# Mutations in a minibinder against an SprT-like domain-containing protein

The target was an SprT-like domain-containing protein.

Target sequence: MNIPAKFNLMGQTIEVEYLKGLRVETDGVGEAAYGLNKIRIQENAEGNPRTREAIEETFCHELVHWILKMMEENNLRIDERFVGIFSGLLHQALSTFSWD

Starting binder: GAEEIAEELIEAAAEELSDEDMEIIREVFEKAVKAKKKGLTPSYHAKGGKSRLRFKNDKEIVDVDLNGLKSHEALTTAIVAVEKLYGDNMTLRH

This is the structural model for those sequences.
């Protein structure tokens, strides 16, 4: 699937940022940085190998967090089981779209 | 301000949450207020079935365990209160 460089939600521009050292810095591979209007993603880097599919799934995961934030659905936003399942299925759908 | 808004959110939850969870939320919030005074930046980590808040800068890391909370609503309350304390500048990490 194609990951955008930026997109809009509720009139806010959210930028997608790739970092080589996010995992070392944060002990995680993805961030929904609400105060910065960013999604931050660990890129494929020496010491931190990532497949394209893993990067795409991380984007979907953070996108779902952002959508739930904008919806003010805080119980769901904080529910990592819900977000993990939803974003995994979202990634499957988006990555397998076919147009004739 | 921001501290008062967050405190009101916590105390409004008392009608729906157990006394045990409320005690933990208040302790978490007190630690968050101290961390903010030190200029530490907050993040929430939910990985491997464990939940924590991390307050950090270049010199110091303070971790606050959230696994003692019994209900999901209490977990959400703790996290949203810290977010409001920091003016919605928290980062959610995986």
């Amino acid at each position: 699937m194609n990951i955008p460089a930026k997109f809009n939600l509720m009139g806010q521009t959210i930028e997608v940022e790739y970092l080589k050292g996010l995992r070392v810095e944060t002990d995680g591979v993805g961030e929904a940085a609400y105060g910065l209007n960013k999604i931050r993603i660990q890129e494929n880097a020496e010491g931190n190998p990532r497949t394209r599919e893993a990067i795409e799934e991380t984007f979907c995961h953070e996108l779902v967090h952002w959508i739930l934030k904008m919806m003010e659905e805080n119980n769901l936003r904080i529910d990592e089981r819900f977000v993990g399942i939803f974003s995994g299925l979202l990634h499957q759908a988006l990555s397998t779209f076919s147009w004739d | 301000g921001a501290e008062e808004i967050a405190e009101e959110l916590i105390e409004a939850a008392a009608e729906e949450l157990s006394d045990e969870d409320m005690e933990i939320i208040r302790e978490v919030f007190e630690k968050a207020v101290k961390a903010k005074k030190k200029g530490l930046t907050p993040s929430y980590h939910a990985k491997g079935g464990k939940s924590r808040l991390r307050f950090k800068n270049d010199k110091e890391i303070v971790d606050v365990d959230l696994n003692g909370l019994k209900s999901h609503e209490a977990l959400t309350t703790a996290i949203v209160a810290v977010e409001k304390l920091y003016g919605d500048n928290m980062t959610l990490r995986h």

All structures and binding outcomes here were predicted from modelled interfaces, and none was measured.

## p.His45Phe and p.Asp88Glu

The first mutant, p.His45Phe with p.Asp88Glu, showed essentially no predicted change from the starting template and was set aside. Phe45 rested against target Asp27, whereas histidine had only grazed target Thr26. Glu88 preserved the salt bridge to target Lys69, which apparently accepted either acid.

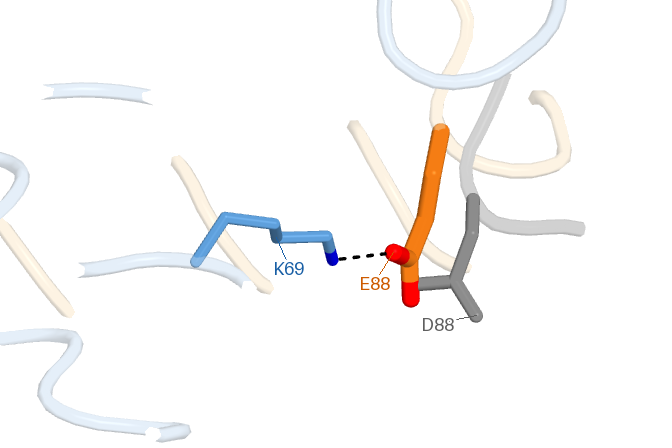
Close-up of p.Asp88Glu and target Lys69, with the old side chain gray, the new one orange and target residues blue. Each close-up shows one of several predicted models, with close polar atoms joined by dashes; the text follows the consensus of the predictions, so the two can differ.

## p.Ile79Val and p.Met90Phe

The interface after p.Ile79Val and p.Met90Phe was plausibly more stable in the model, and this mutant became the template. In helix 3, the smaller Val79 still packed against target Ile78. Loop residue 90, previously a marginal contact, formed a backbone hydrogen bond with target Tyr34, and binder Leu92 reached target Ile78. Better seating of the loop may have helped, though neither mutation was tested alone.

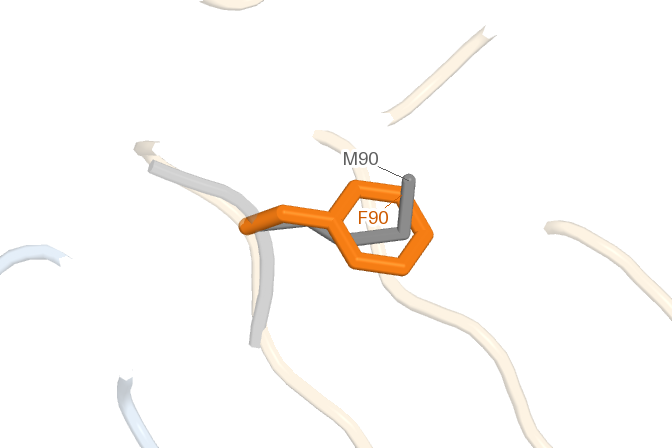
Close-up of p.Met90Phe, with no target residue near enough to be drawn.

## p.Leu92Tyr

Once p.Leu92Tyr was in the sequence, predicted affinity was lower. Tyrosine, in strand 4, kept the backbone bond to target Ala32 and added a hydrogen bond to target Arg77, but gave up leucine's packing on target His65. Binder Phe90 also lost its backbone bond. The ring may have been too bulky here.

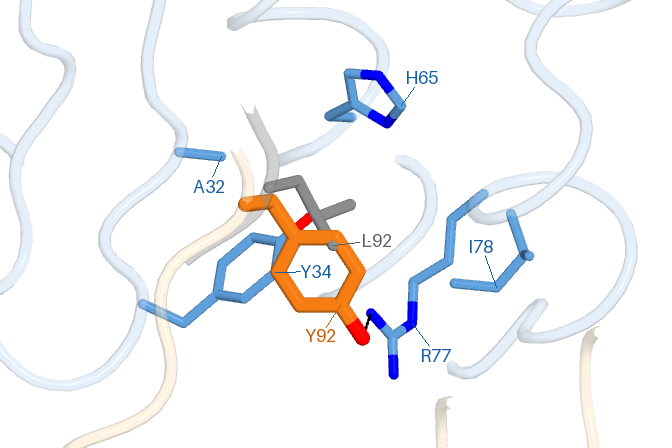
Close-up of p.Leu92Tyr with target Ala32, Tyr34, His65, Arg77 and Ile78.

## p.Tyr44Phe and p.Glu73Lys

Combining p.Tyr44Phe and p.Glu73Lys gave a predicted regression from the template. Residue 44, in strand 1, still packed against target Ile78 without its hydroxyl, and residue 73 remained at the fringe of target Asn75 despite its reversed charge. The contacts did not explain the loss.

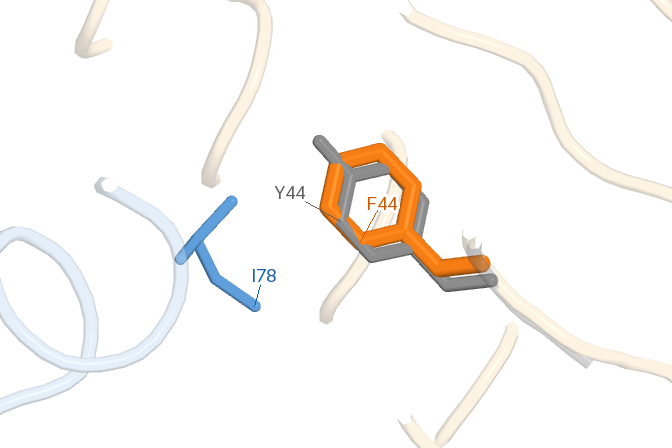
Close-up of p.Tyr44Phe with target Ile78.

## p.Val80Tyr and p.His94Leu

The modelled interface after p.Val80Tyr and p.His94Leu was far less stable, and the binder could not be placed reliably. Val80 had lain against target Asn74. The terminal His94 had paired its backbone with target Val29 and Gly30, packed on His61 and hydrogen-bonded to Glu62. Crowding at 80 or the loss of a polar side chain at 94 could have been responsible.

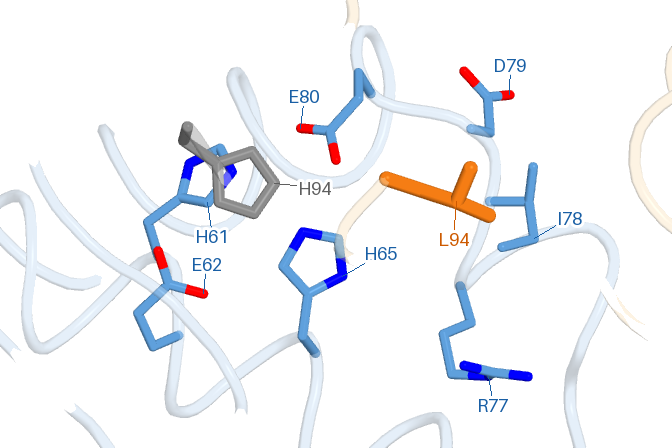
Close-up of p.His94Leu laid onto the template's pose, with target His61, Glu62, His65 and Arg77 to Glu80.

## p.Glu15Asp and p.His72Asn

With p.Glu15Asp and p.His72Asn in place, predicted affinity fell sharply. Residue 15, in helix 1, made no lasting target contact in either form. His72, in helix 3, had hydrogen-bonded to the backbone of target Asn75 and packed against Asn75, Ile78 and Asp79. The smaller asparagine only brushed that surface, making it the likelier cause.

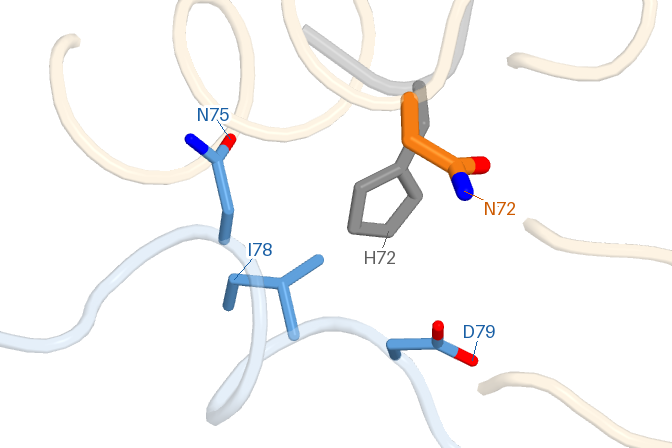
Close-up of p.His72Asn with target Asn75, Ile78 and Asp79.

## p.Phe90Arg and p.Leu92Phe

The p.Phe90Arg and p.Leu92Phe mutant was a predicted step back from the template. Both positions lost their backbone bonds, to target Tyr34 and Ala32 respectively, and binder His94 lost its bond to target Val29. Strand 4 seemed to loosen, consistent with an aromatic ring fitting poorly at 92, although the arginine may have contributed.

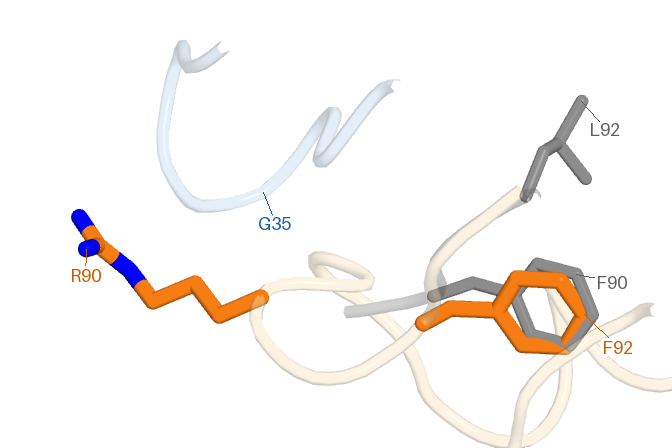
Close-up of p.Leu92Phe and p.Phe90Arg with target Gly35, the old binder laid onto the new pose.

## p.Glu83Arg and p.Asn89Gln

After p.Glu83Arg and p.Asn89Gln, the predicted interface was much less stable, with no trustworthy binding orientation. Glu83, in helix 3, had formed salt bridges with target Lys69 and Arg77, whereas Asn89 had scarcely met target Gly35. Placing a third positive charge beside that basic pair probably caused repulsion.

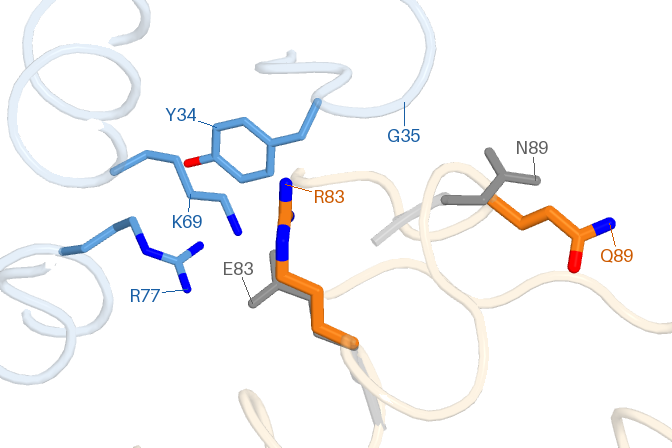
Close-up of p.Glu83Arg and p.Asn89Gln laid onto the template's pose, with target Tyr34, Gly35, Lys69 and Arg77.

## p.His72Tyr and p.His94Gln

Once p.His72Tyr and p.His94Gln were introduced, expected affinity was far lower. Tyr72 hydrogen-bonded to the target backbone at Asn75 and Asp79 but left Ile78. Gln94 bonded to target His61 but lost the backbone pairing with Val29 and Gly30, and binder residues 90 and 92 lost their backbone bonds too. The new polar contacts apparently could not compensate.

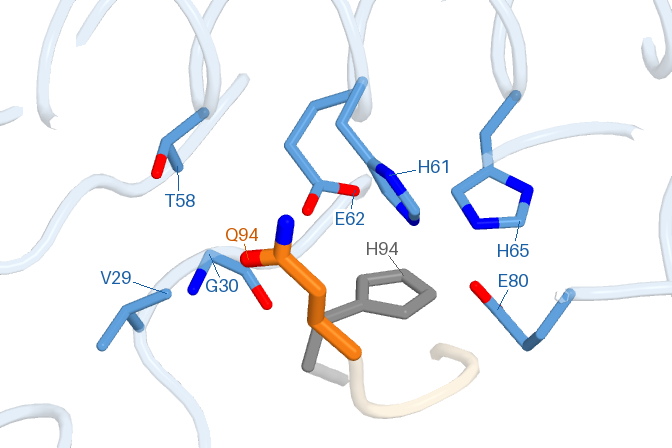
Close-up of p.His94Gln with target Val29, Gly30, Thr58, His61, Glu62, His65 and Glu80.

## p.Arg52Tyr

The p.Arg52Tyr mutant was a predicted regression. Arg52, in strand 2, had formed a salt bridge with target Asp27, which the neutral tyrosine hardly reached. Binder Glu83 also lost target Lys69, and binder Phe90 its bond to target Tyr34, so the cost may have extended beyond one ion pair.

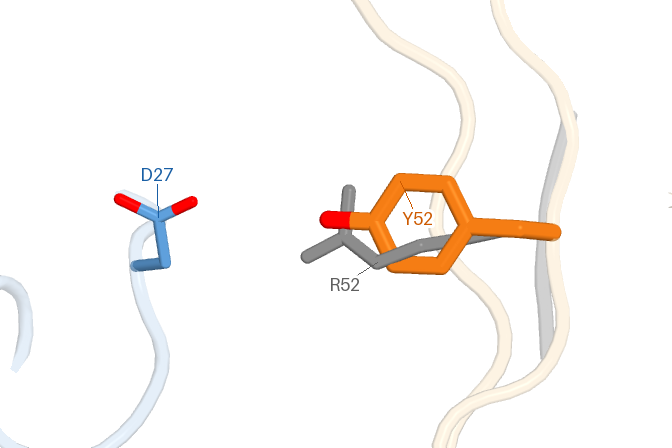
Close-up of p.Arg52Tyr with target Asp27.

## p.Ala46Asp

The interface after p.Ala46Asp was plausibly more stable in the model, and the mutant became the template. Like alanine, this strand 1 aspartate lay against target Glu80, an unpromising pairing of like charges. Binder His45 gained packing on target Asp27, while binder His94 lost its bond to target Glu62. These shifts offered no clear explanation.

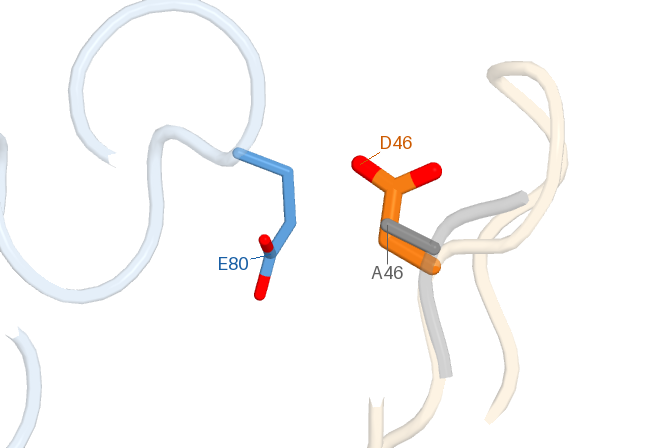
Close-up of p.Ala46Asp with target Glu80.

## p.Thr76Val and p.Phe90Met

With p.Thr76Val and p.Phe90Met in the sequence, predicted affinity was about unchanged, and the template stayed. Val76, in helix 3, traded threonine's hydrogen bond to target Asn75 for extra packing on Ile78. Met90 retained the backbone bond to target Tyr34, showing that this bond did not require phenylalanine.

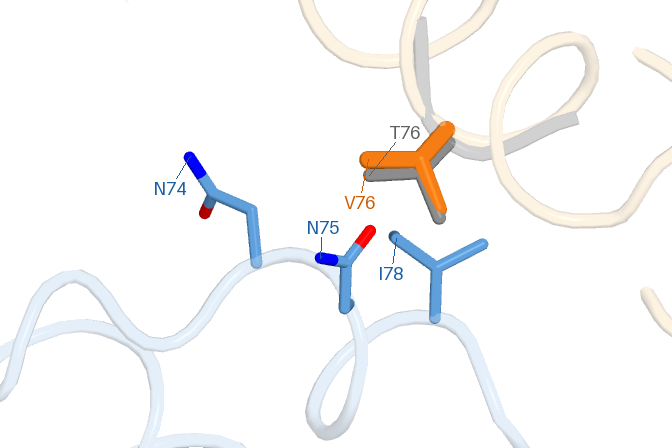
Close-up of p.Thr76Val with target Asn74, Asn75 and Ile78.

## p.Arg52Ala and p.Leu75Met

Pairing p.Arg52Ala with p.Leu75Met gave a large predicted regression. Arg52 by then only grazed target Thr26, and alanine made no persistent contact. Met75, in helix 3, packed on target Ile78 as leucine had. Elsewhere, binder Lys47 and Glu83 lost salt bridges to target Asp27 and Lys69, respectively. Which mutation caused this remained unclear.

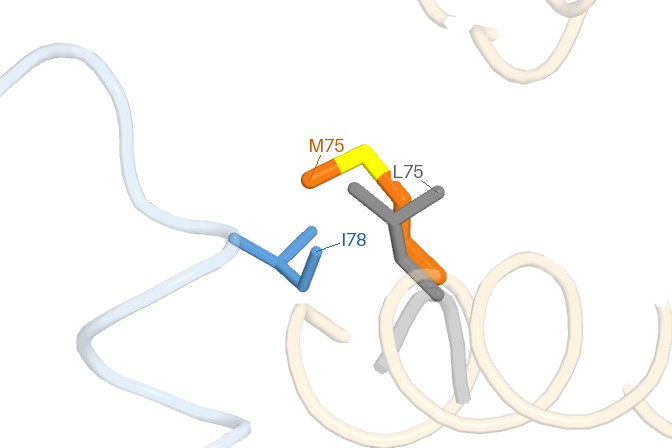
Close-up of p.Leu75Met with target Ile78.

## p.Arg52Thr and p.Leu92Ile

After p.Arg52Thr and p.Leu92Ile, the modelled interface was plausibly more stable, and both mutations entered the template. Thr52 stayed clear of the target, so arginine was dispensable here. Ile92 kept the backbone bond to target Ala32 and packing on Tyr34, His65 and Arg77, though not Ile78. Binder Arg93 exchanged its salt bridge with target Glu31 for a bond to the Thr26 backbone. Both new residues were β-branched and may have steadied their strands.

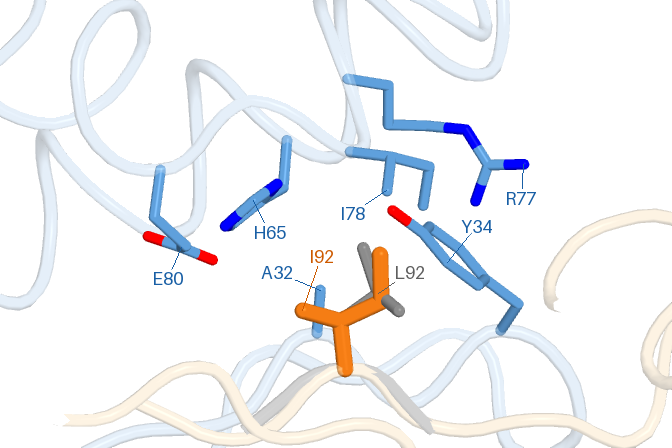
Close-up of p.Leu92Ile with target Ala32, Tyr34, His65, Arg77, Ile78 and Glu80.

## p.Glu73Tyr and p.Thr76Asp

Once p.Glu73Tyr and p.Thr76Asp were present, predicted affinity dropped steeply, and no dependable complex emerged. Glu73 had been peripheral, but Thr76 had nestled against target Asn74 and Asn75. Burying a charge where neutral threonine and valine had fitted was a plausible cause, although tyrosine could have shared the blame.

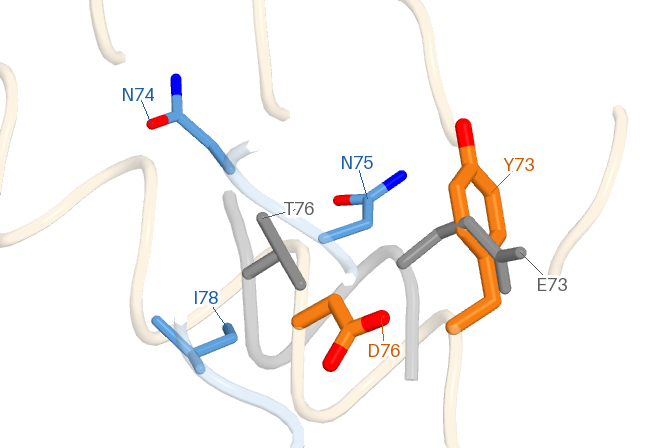
Close-up of p.Thr76Asp and p.Glu73Tyr with target Asn74, Asn75 and Ile78.

## p.His72Phe and p.Glu83Asp

The p.His72Phe and p.Glu83Asp mutant fell far below the template in predicted binding. Phe72, with no side-chain hydrogen-bond donor, lost the bond to target Asn75 and packed only on Asp79. The shorter Asp83 kept both salt bridges. This pointed toward position 72, though reaching the target with a shorter acid may have displaced helix 3.

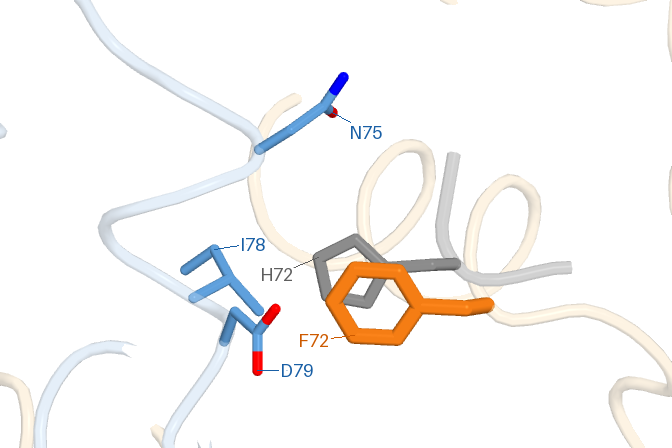
Close-up of p.His72Phe with target Asn75, Ile78 and Asp79.

## p.Glu83Ile

The predicted interface after p.Glu83Ile was far less stable. Isoleucine packed against target Arg77 but could form neither salt bridge, and binder His72 lost its hold on target Asn75 and Ile78. This single mutation suggested that glutamate helped anchor the whole helix.

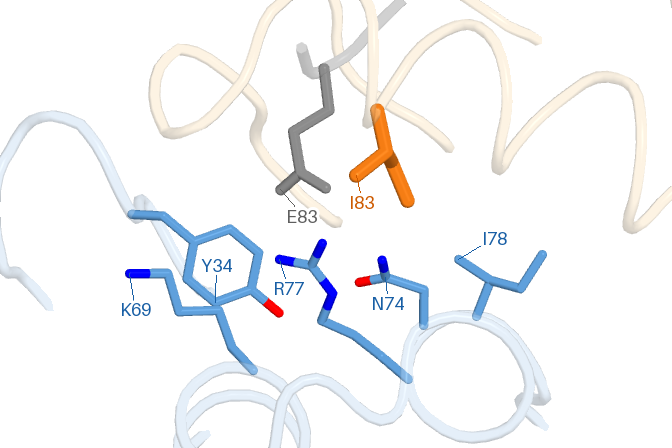
Close-up of p.Glu83Ile with target Tyr34, Lys69, Asn74, Arg77 and Ile78.

## The final design

The best design carried p.Ala46Asp, p.Arg52Thr, p.Ile79Val, p.Met90Phe and p.Leu92Ile. It was predicted to bind far better than the starting binder, through a confidently modelled interface.

Final binder: GAEEIAEELIEAAAEELSDEDMEIIREVFEKAVKAKKKGLTPSYHDKGGKSTLRFKNDKEIVDVDLNGLKSHEALTTAVVAVEKLYGDNFTIRH

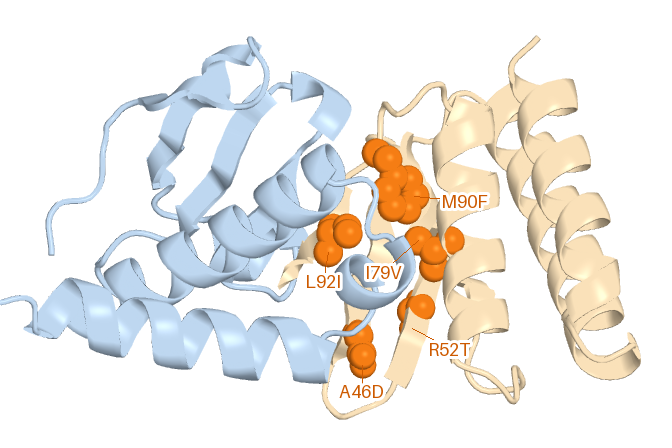
The final complex, with the target pale blue, the binder pale orange and side chains that differ from the start as orange spheres.

## What the predictions favored

The predictions favored a binder that held the target with both a helix and a strand. In helix 3, Glu83 paired with target Lys69 and Arg77, and an acid at loop position 88 also met Lys69. His72 combined packing with a bond to the target Asn75 backbone. Position 76 suited a small neutral side chain, while binder Tyr44, Leu75 and Val79 covered target Ile78.

At the C-terminus, binder residues 90, 92 and 94 paired their backbones with the target between Val29 and Tyr34. The models favored phenylalanine or methionine at 90, a branched aliphatic side chain at 92 and histidine at 94. Asp46 was also favored, for no evident reason.

The clearest changes to avoid were isoleucine at 83 and tyrosine at 52 or 92, each tested alone. Paired mutations also argued against replacing His72 or His94, placing arginine or aspartate at 83, or putting aspartate at 76.